The target is a bacterial 3-hydroxyacyl-ACP dehydratase, an enzyme of fatty acid synthesis. Its binding site combines an exposed strand edge with a largely hydrophobic patch formed by a neighboring helix and loops.

The target sequence is: MNNITISDLTLDDLLPHRGHMMLLDKVLEVDSKHALTLCRVKKSWPMADETGVHPLILIELAAQTAGVCNGLDRIQTQGIDSDQMGWLVGVKKTEFFINTLPFGSEIMVQAENTYNFENLREVSCQLHLDNTLICTSLLQLFQA

The starting design, a 65-residue minibinder, is: GRYFIKVKVENEDGDTVEVERITPEEEVEEVKLEAMAEAMDLLKEISGSDSNTFEMKIEIVPVEN

Predicted complex (target, then binder):
Amino acid sequence: MNNITISDLTLDDLLPHRGHMMLLDKVLEVDSKHALTLCRVKKSWPMADETGVHPLILIELAAQTAGVCNGLDRIQTQGIDSDQMGWLVGVKKTEFFINTLPFGSEIMVQAENTYNFENLREVSCQLHLDNTLICTSLLQLFQA
Amino acid sequence: GRYFIKVKVENEDGDTVEVERITPEEEVEEVKLEAMAEAMDLLKEISGSDSNTFEMKIEIVPVEN
């Protein structure tokens, strides 16, 4: 059994994203099936304009948060040196309740793995701005 | 290597849009996100709908040399 302590892991250990594509700021909770993350909307994000960020970024936030729990599961079962990436391959049952994300907003992202079969993962996601639900989604990810 | 990316998006009324890209491996995540956003915006334009409900399928496959 691999007993890797969460406090010893960085986001770079859990996710392949780098630079301006690394959108998450903090992992608040994580285990092999669930992750809760926090981020602040930045002008450096993809799809930013003068007023805010395109709401599709919420799907990327959800995908990265799902990658946190899937990445932890990968490390715990295969070790920290495993070189695996997941790809978002489907977005199902998605609803947006916001049209743009204001800069400086704090987004809380919840992801829960609801289905595993071979390399396919389905992850149920909920995203909040403050205490307001702004997006729900069911993601399909391919874990290599 | 290089990857082919195809994004298909469909709204609740059955309107669909497809967007395709070919990109180097190191750009896949950003190009995928841009393709998804373009597909979503095009779908809203052609449907004339303010619907915020949709499904997407994303295909990412390596391209032969």

The binder's helix lies against the target around Leu56 and Glu60, while its third strand pairs with the target's backbone from Val89 to Phe96. Each step tries one swap on the working design, meaning the best one so far. All structures and outcomes here come from computation, not from experiments.

Leu33, on the binder's helix, rests against the target's Pro46, Met47 and Glu60. Is Leu33Gly likely to strengthen binding? No, it is predicted to weaken it. Glycine makes no lasting contact, and the hydrogen bond from binder Glu30 to target His20 disappears. Removing the side chain probably leaves a gap, and glycine also tends to loosen helices.

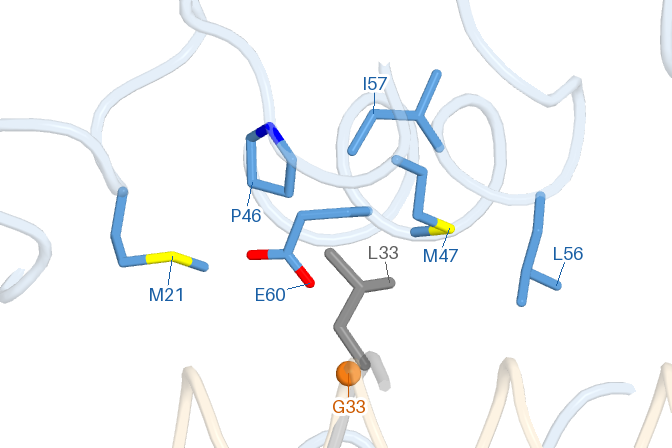
Leu33Gly, with the old side chain in gray, the new residue in orange and target residues, including Pro46, Met47 and Glu60, in blue. Only one of the repeated predictions is pictured each time, with dashes for its possible hydrogen bonds; a bond that most other predictions lack is treated as absent in the text.

Leu33Trp puts a large ring in place of the same leucine. Does this variant still hold onto the target as well as before? No, its modelled grip is far weaker. Tryptophan reaches target Met47, Leu56, Ile59 and Glu60, but loses Pro46, and the bond to target His20 breaks again. The ring may be too bulky for the helix to seat properly.

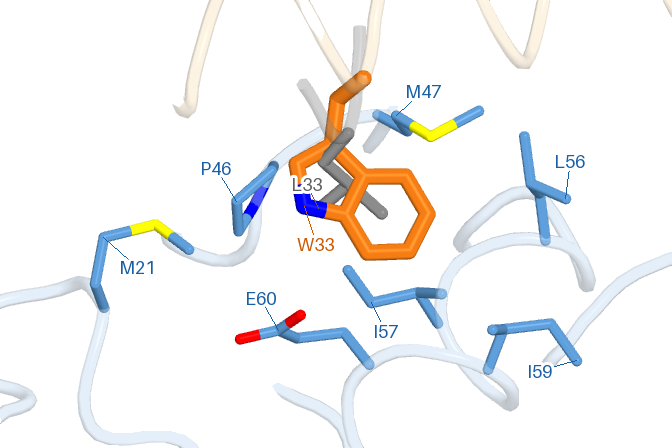
Leu33Trp among target Pro46, Met47, Leu56, Ile59 and Glu60.

Leu33Ile keeps that leucine's size and moves its branch point. Which binds more tightly, this variant or the working design? Neither; the predictions look equivalent. Isoleucine retains target Pro46, Met47 and Glu60 and adds Met21, suggesting that either medium-sized hydrophobic side chain fits. Leucine stays.

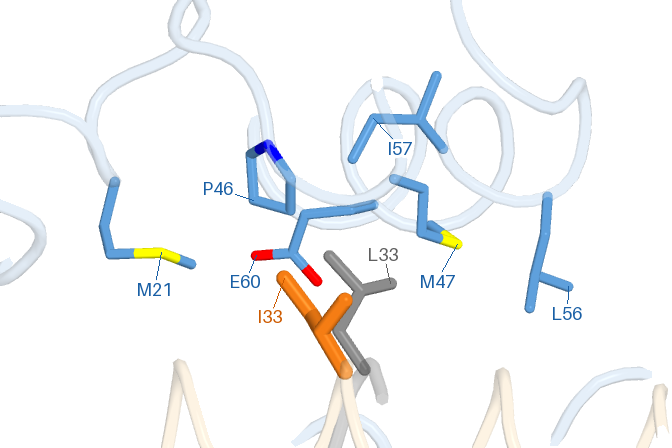
Leu33Ile beside target Met21, Pro46, Met47 and Glu60.

Next door on the binder's helix, Lys32 only grazes target Glu60 and Leu88. Is Lys32Tyr likely to strengthen binding? No, the computed effect is neutral. Tyrosine lies against Glu60 and hydrogen bonds to it, but losses farther along the helix, including binder Asp41's bond to target His54, may cancel the gain.

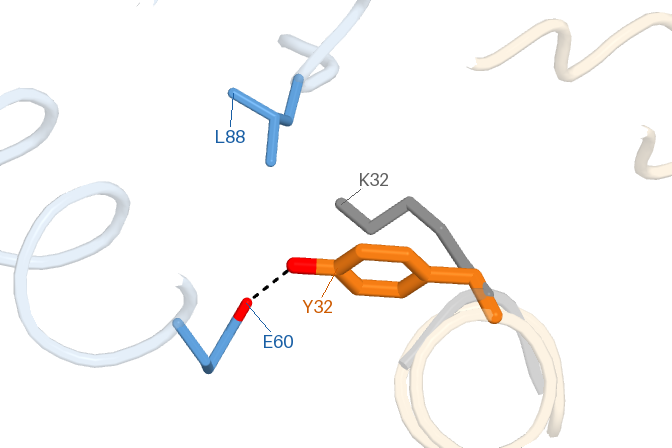
Lys32Tyr with target Glu60 and Leu88.

Leu33Arg brings a positive charge to the spot where leucine meets target Pro46, Met47 and Glu60. Does the binder hold on as well as before? No, it is predicted to bind far less well. Arginine touches only target Met21 and forms no salt bridge with Glu60. Despite the nearby acid, this spot seems to need a compact, nonpolar side chain.

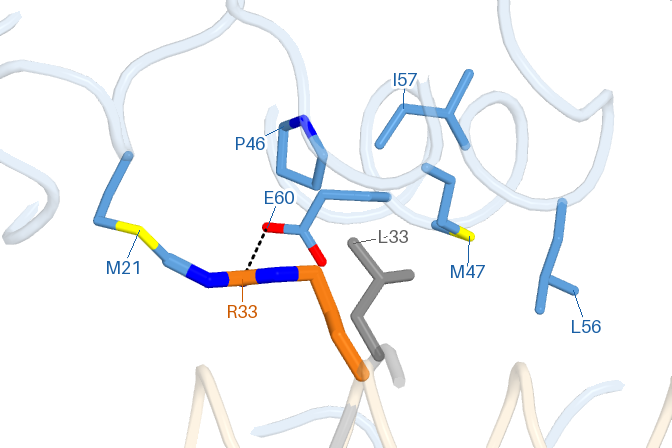
Leu33Arg with target Met21, Pro46, Met47 and Glu60.

On the binder's third strand, Ile58 lies along target Leu88, Val89 and Gly90 and pairs with Val89's backbone. Which binds more tightly, Ile58Lys or the working design? Neither, by prediction, although the binder shifts position. Lysine now leans on target Trp87, while binder Asn52 and Phe54 pair with target Thr94 and Val91, respectively. The strand appears to compensate by sliding, so a tie can hide a different interface. Isoleucine is kept.

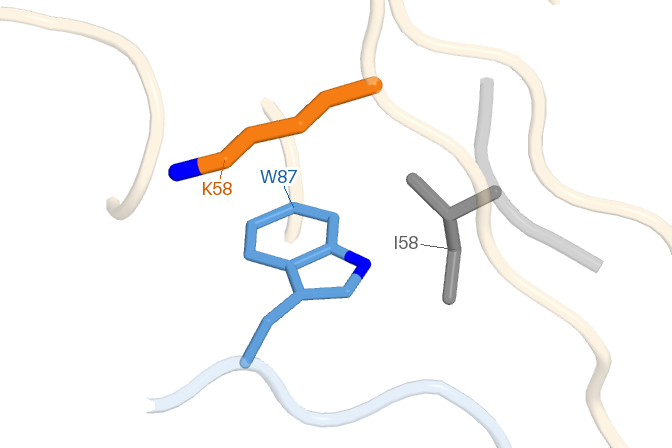
Ile58Lys near target Trp87, with the old binder overlaid on the new pose.

Glu29, on the binder's helix, sits close to another negative charge, the target's Glu60. Is Glu29Tyr likely to strengthen binding? Yes, the prediction improves. Tyrosine nestles against target Pro16, His17 and Trp87 and hydrogen bonds to the backbone of Gly86, while binder Tyr3 also reaches Trp87. The swap probably both relieves repulsion and fills unused space. Tyr29 joins the working design.

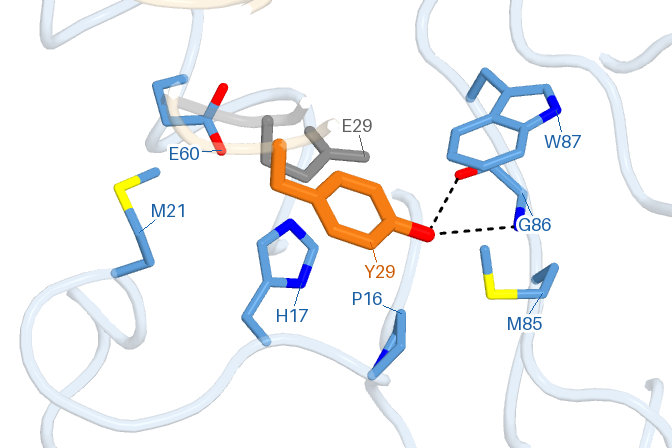
Glu29Tyr among target Pro16, His17, Glu60, Gly86 and Trp87.

Phe54, on the binder's third strand, presses against target Thr94 and Phe96. Does Phe54Gln hold onto the target as well as before? No, it holds on less well in the model. Glutamine merely brushes target Val91 and Lys93, and binder Asn52 loses its backbone pairing with Phe96. The aromatic ring likely anchors this end of the strand in a way a flexible, polar side chain cannot.

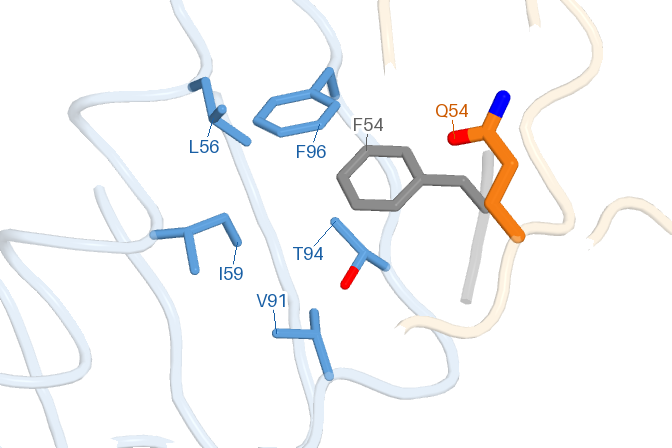
Phe54Gln with target Val91, Thr94 and Phe96.

Val28, on the binder's helix, touches target Trp87. Which binds more tightly, Val28Met or the working design? The working design is expected to. Methionine only skims target Met85, binder Tyr3 and Tyr29 both lose Trp87, and the salt bridge that binder Lys32 now makes with target Glu60 breaks. The longer side chain may disturb the cluster around Trp87.

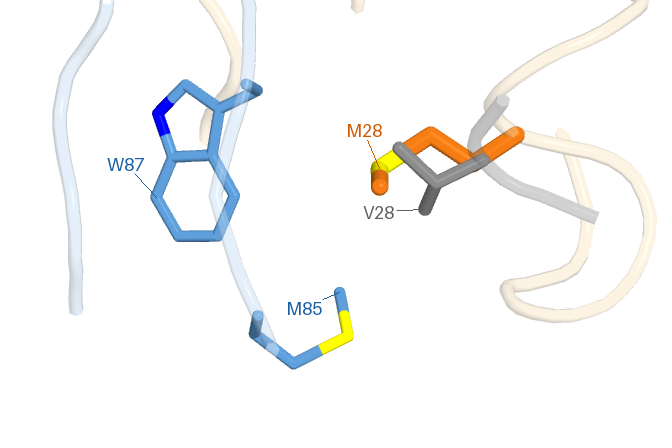
Val28Met beside target Met85 and Trp87.

Tyr29Val replaces the ring that contacts target Pro16, His17, Gly86 and Trp87 with a short, branched side chain. Is it likely to strengthen binding? No, predicted binding weakens. Valine settles against target Met21 and Glu60 instead, with no bond to Gly86. Since valine is also uncharged, tyrosine's reach and hydroxyl group seem to matter beyond simply removing the original negative charge.

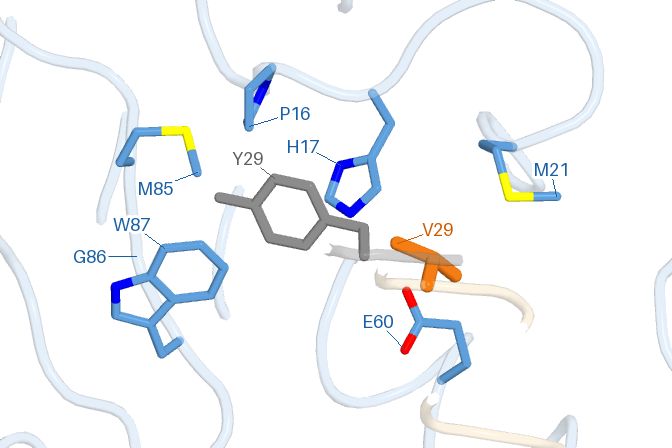
Tyr29Val among target Pro16, His17, Met21, Glu60, Gly86 and Trp87.

Lys57, on the binder's third strand, has only glancing contact with target Val89. Does Lys57His hold on as well as before? Yes, just as well in the model. Histidine is equally aloof from Val89, so this side chain probably contributes little to the interface. Lysine remains.

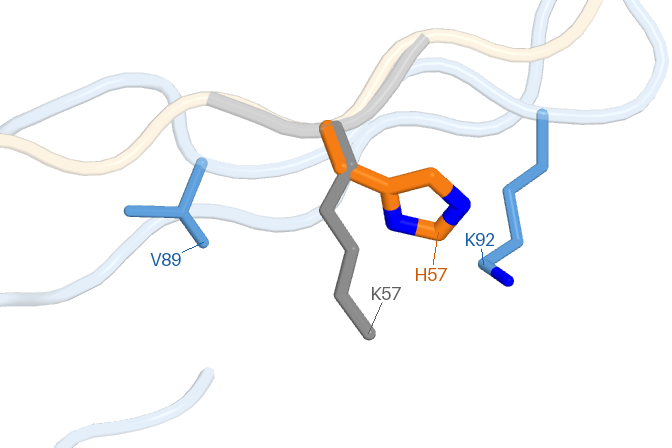
Lys57His near target Val89 and Lys92.

On the same strand, Glu55 lightly touches target Val91, Lys92 and Lys93. Which binds more tightly, Glu55Asp or the working design? Neither has a computed edge, so glutamate stays. Aspartate gains a hydrogen bond to Lys93's backbone, but such a bond may be worth little when it replaces bonds to water.

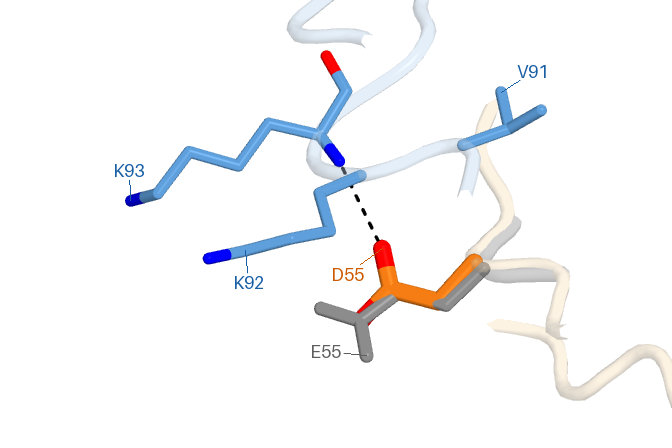
Glu55Asp alongside target Val91, Lys92 and Lys93.

Back on the binder's helix, Lys32 forms its salt bridge with target Glu60. Is Lys32Arg likely to strengthen binding? Yes, it is predicted to. Arginine keeps the bridge and also lies against target Leu88. Its broad, flat tip plausibly combines charge pairing with packing, which the uncharged tyrosine tried earlier could not do. Arg32 is carried forward with Tyr29.

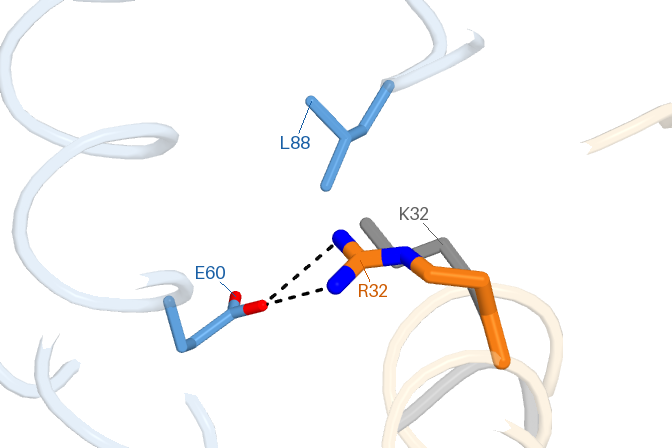
Lys32Arg with target Glu60 and Leu88.

Farther along the helix, binder Ala37 meets target Met47. Does Ala37Val hold on as well as before? Yes, its predicted hold is about the same. Valine adds target His54 and Leu56, while binder Met36 loses Leu56. There seems to be room for a larger residue, but the added contacts bring no clear benefit, and alanine stays.

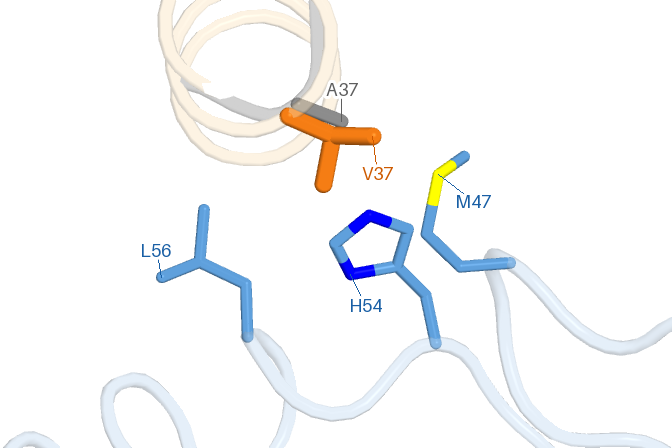
Ala37Val beside target Met47, His54 and Leu56.

Its neighbor Met36 sits on the hydrophobic patch of target Leu56, Ile59 and Leu88. Which binds more tightly, Met36Gln or the working design? They look equivalent in the model. Glutamine makes only faint contact with those residues and target Val91. The contacts do not explain why losing this packing costs so little. Methionine is retained.

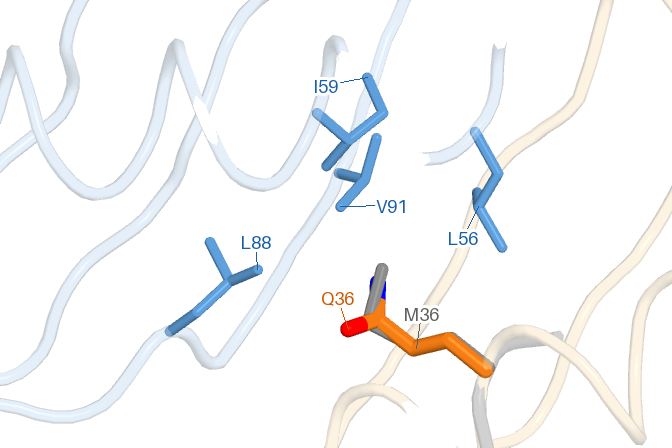
Met36Gln with target Leu56, Ile59, Leu88 and Val91.

Lys8, on the binder's first strand, has no persistent contact with the target. Is Lys8Thr likely to strengthen binding? No, it is expected to be neutral. Threonine does not engage the target either, presumably because the position is too far away, and the swap is dropped.

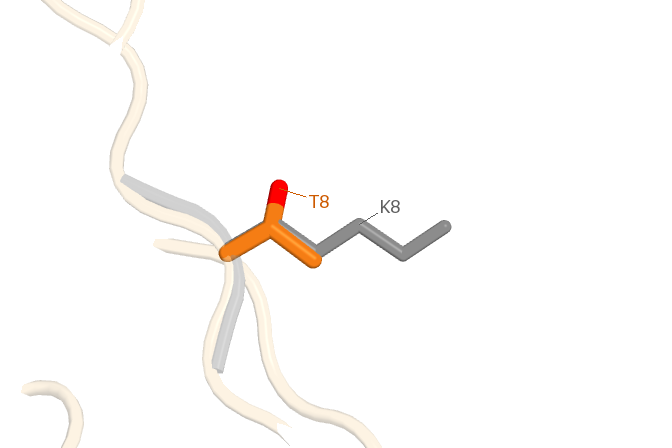
Lys8Thr, with no target residue close enough to show.

Met40, on the binder's helix, leans on target Leu56. Does Met40Ala hold on as well as before? Yes, modelled binding is about the same. Alanine hardly reaches Leu56, but binder Leu33 and Ala37 now contact it, which may make up the difference. The working design keeps methionine.

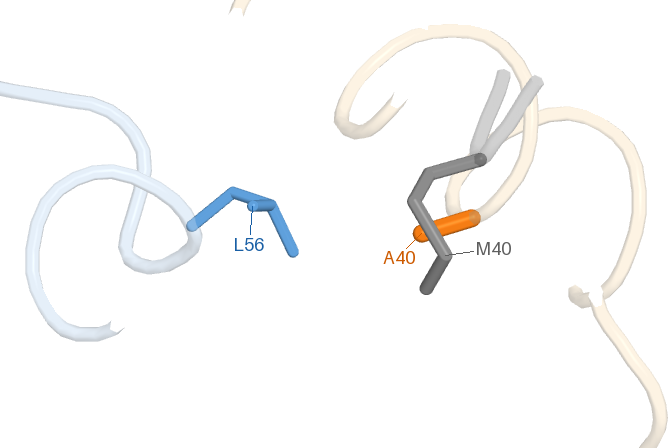
Met40Ala next to target Leu56.

Binder Ile58 currently touches target Leu88 and Val89 and pairs with Val89's backbone. Which binds more tightly, Ile58Trp or the working design? The working design, by a wide predicted margin. Tryptophan keeps those contacts, adds target Gly90 and hydrogen bonds to Leu88's backbone. However, binder Tyr3 and Val28 lose target Trp87, and binder Tyr29 loses target Pro16. Making room for the ring probably disrupts more valuable packing nearby.

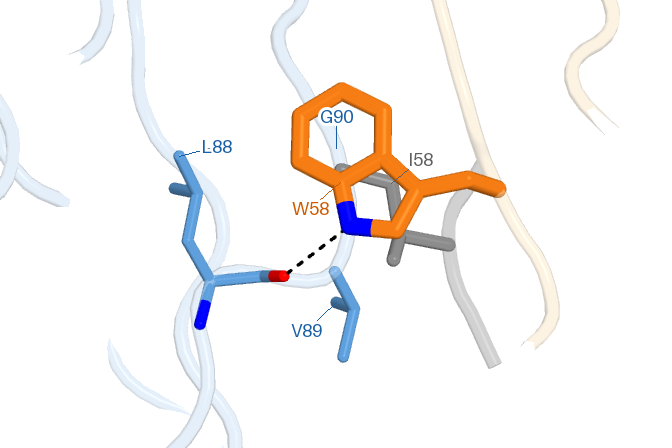
Ile58Trp along target Leu88, Val89 and Gly90.

Glu30, on the binder's helix, hydrogen bonds to target His20 and rests against both His20 and Met21. Is Glu30Asp likely to strengthen binding? No, the prediction is essentially unchanged. Aspartate preserves the hydrogen bond and the Met21 contact, so the shorter acid appears to do the same job. Glutamate stays.

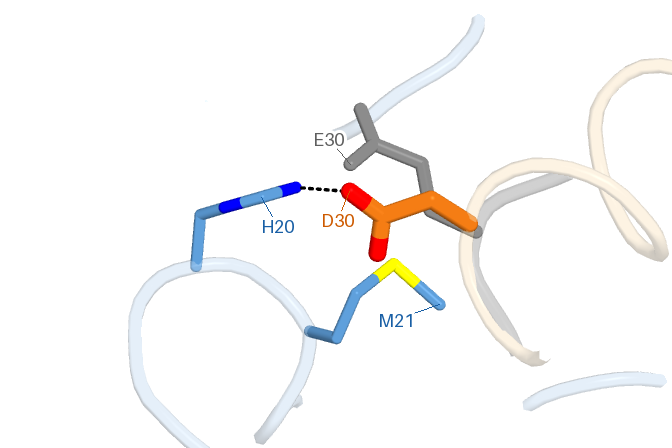
Glu30Asp beside target His20 and Met21.

The best design overall is Glu29Tyr/Lys32Arg, which has a confidently modelled interface and is predicted to bind far better than the starting design.

Its sequence is: GRYFIKVKVENEDGDTVEVERITPEEEVYEVRLEAMAEAMDLLKEISGSDSNTFEMKIEIVPVEN

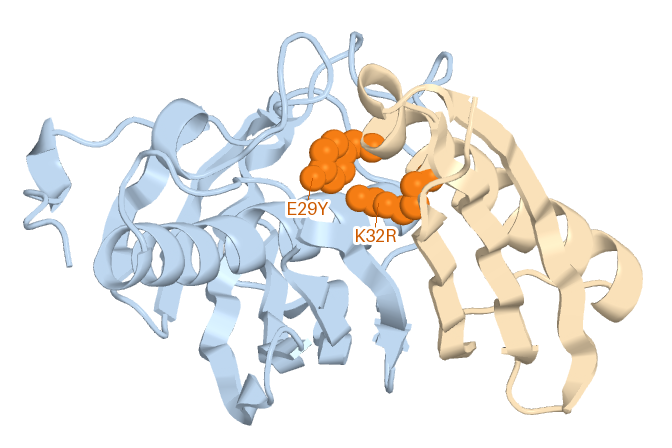
The final complex, with the target in pale blue, the binder in pale orange and the Glu29Tyr/Lys32Arg side chains as orange spheres.

On the binder's helix, the predictions favor tyrosine at position 29, reaching target Pro16, His17, Trp87 and the backbone of Gly86, and arginine at 32, pairing with target Glu60 while covering Leu88. Position 33 calls for leucine or isoleucine against target Pro46 and Met47. A compact valine at 28 suits target Trp87, and either acid at 30 can bond to target His20.

Along the target's strand edge, they favor backbone pairing through binder Asn52, Met56 and Ile58, supported by the ring of binder Phe54 against target Thr94 and Phe96. Binder positions 8, 36, 37, 40, 55 and 57 each tolerate the one alternative tried.

The predictions argue against glutamate or valine at 29, glycine at 33, methionine at 28 and glutamine at 54, and most strongly against arginine at 33 and tryptophan at 33 or 58. This target appears to reward a larger side chain only where it adds useful contact and leaves the key packing around it in place.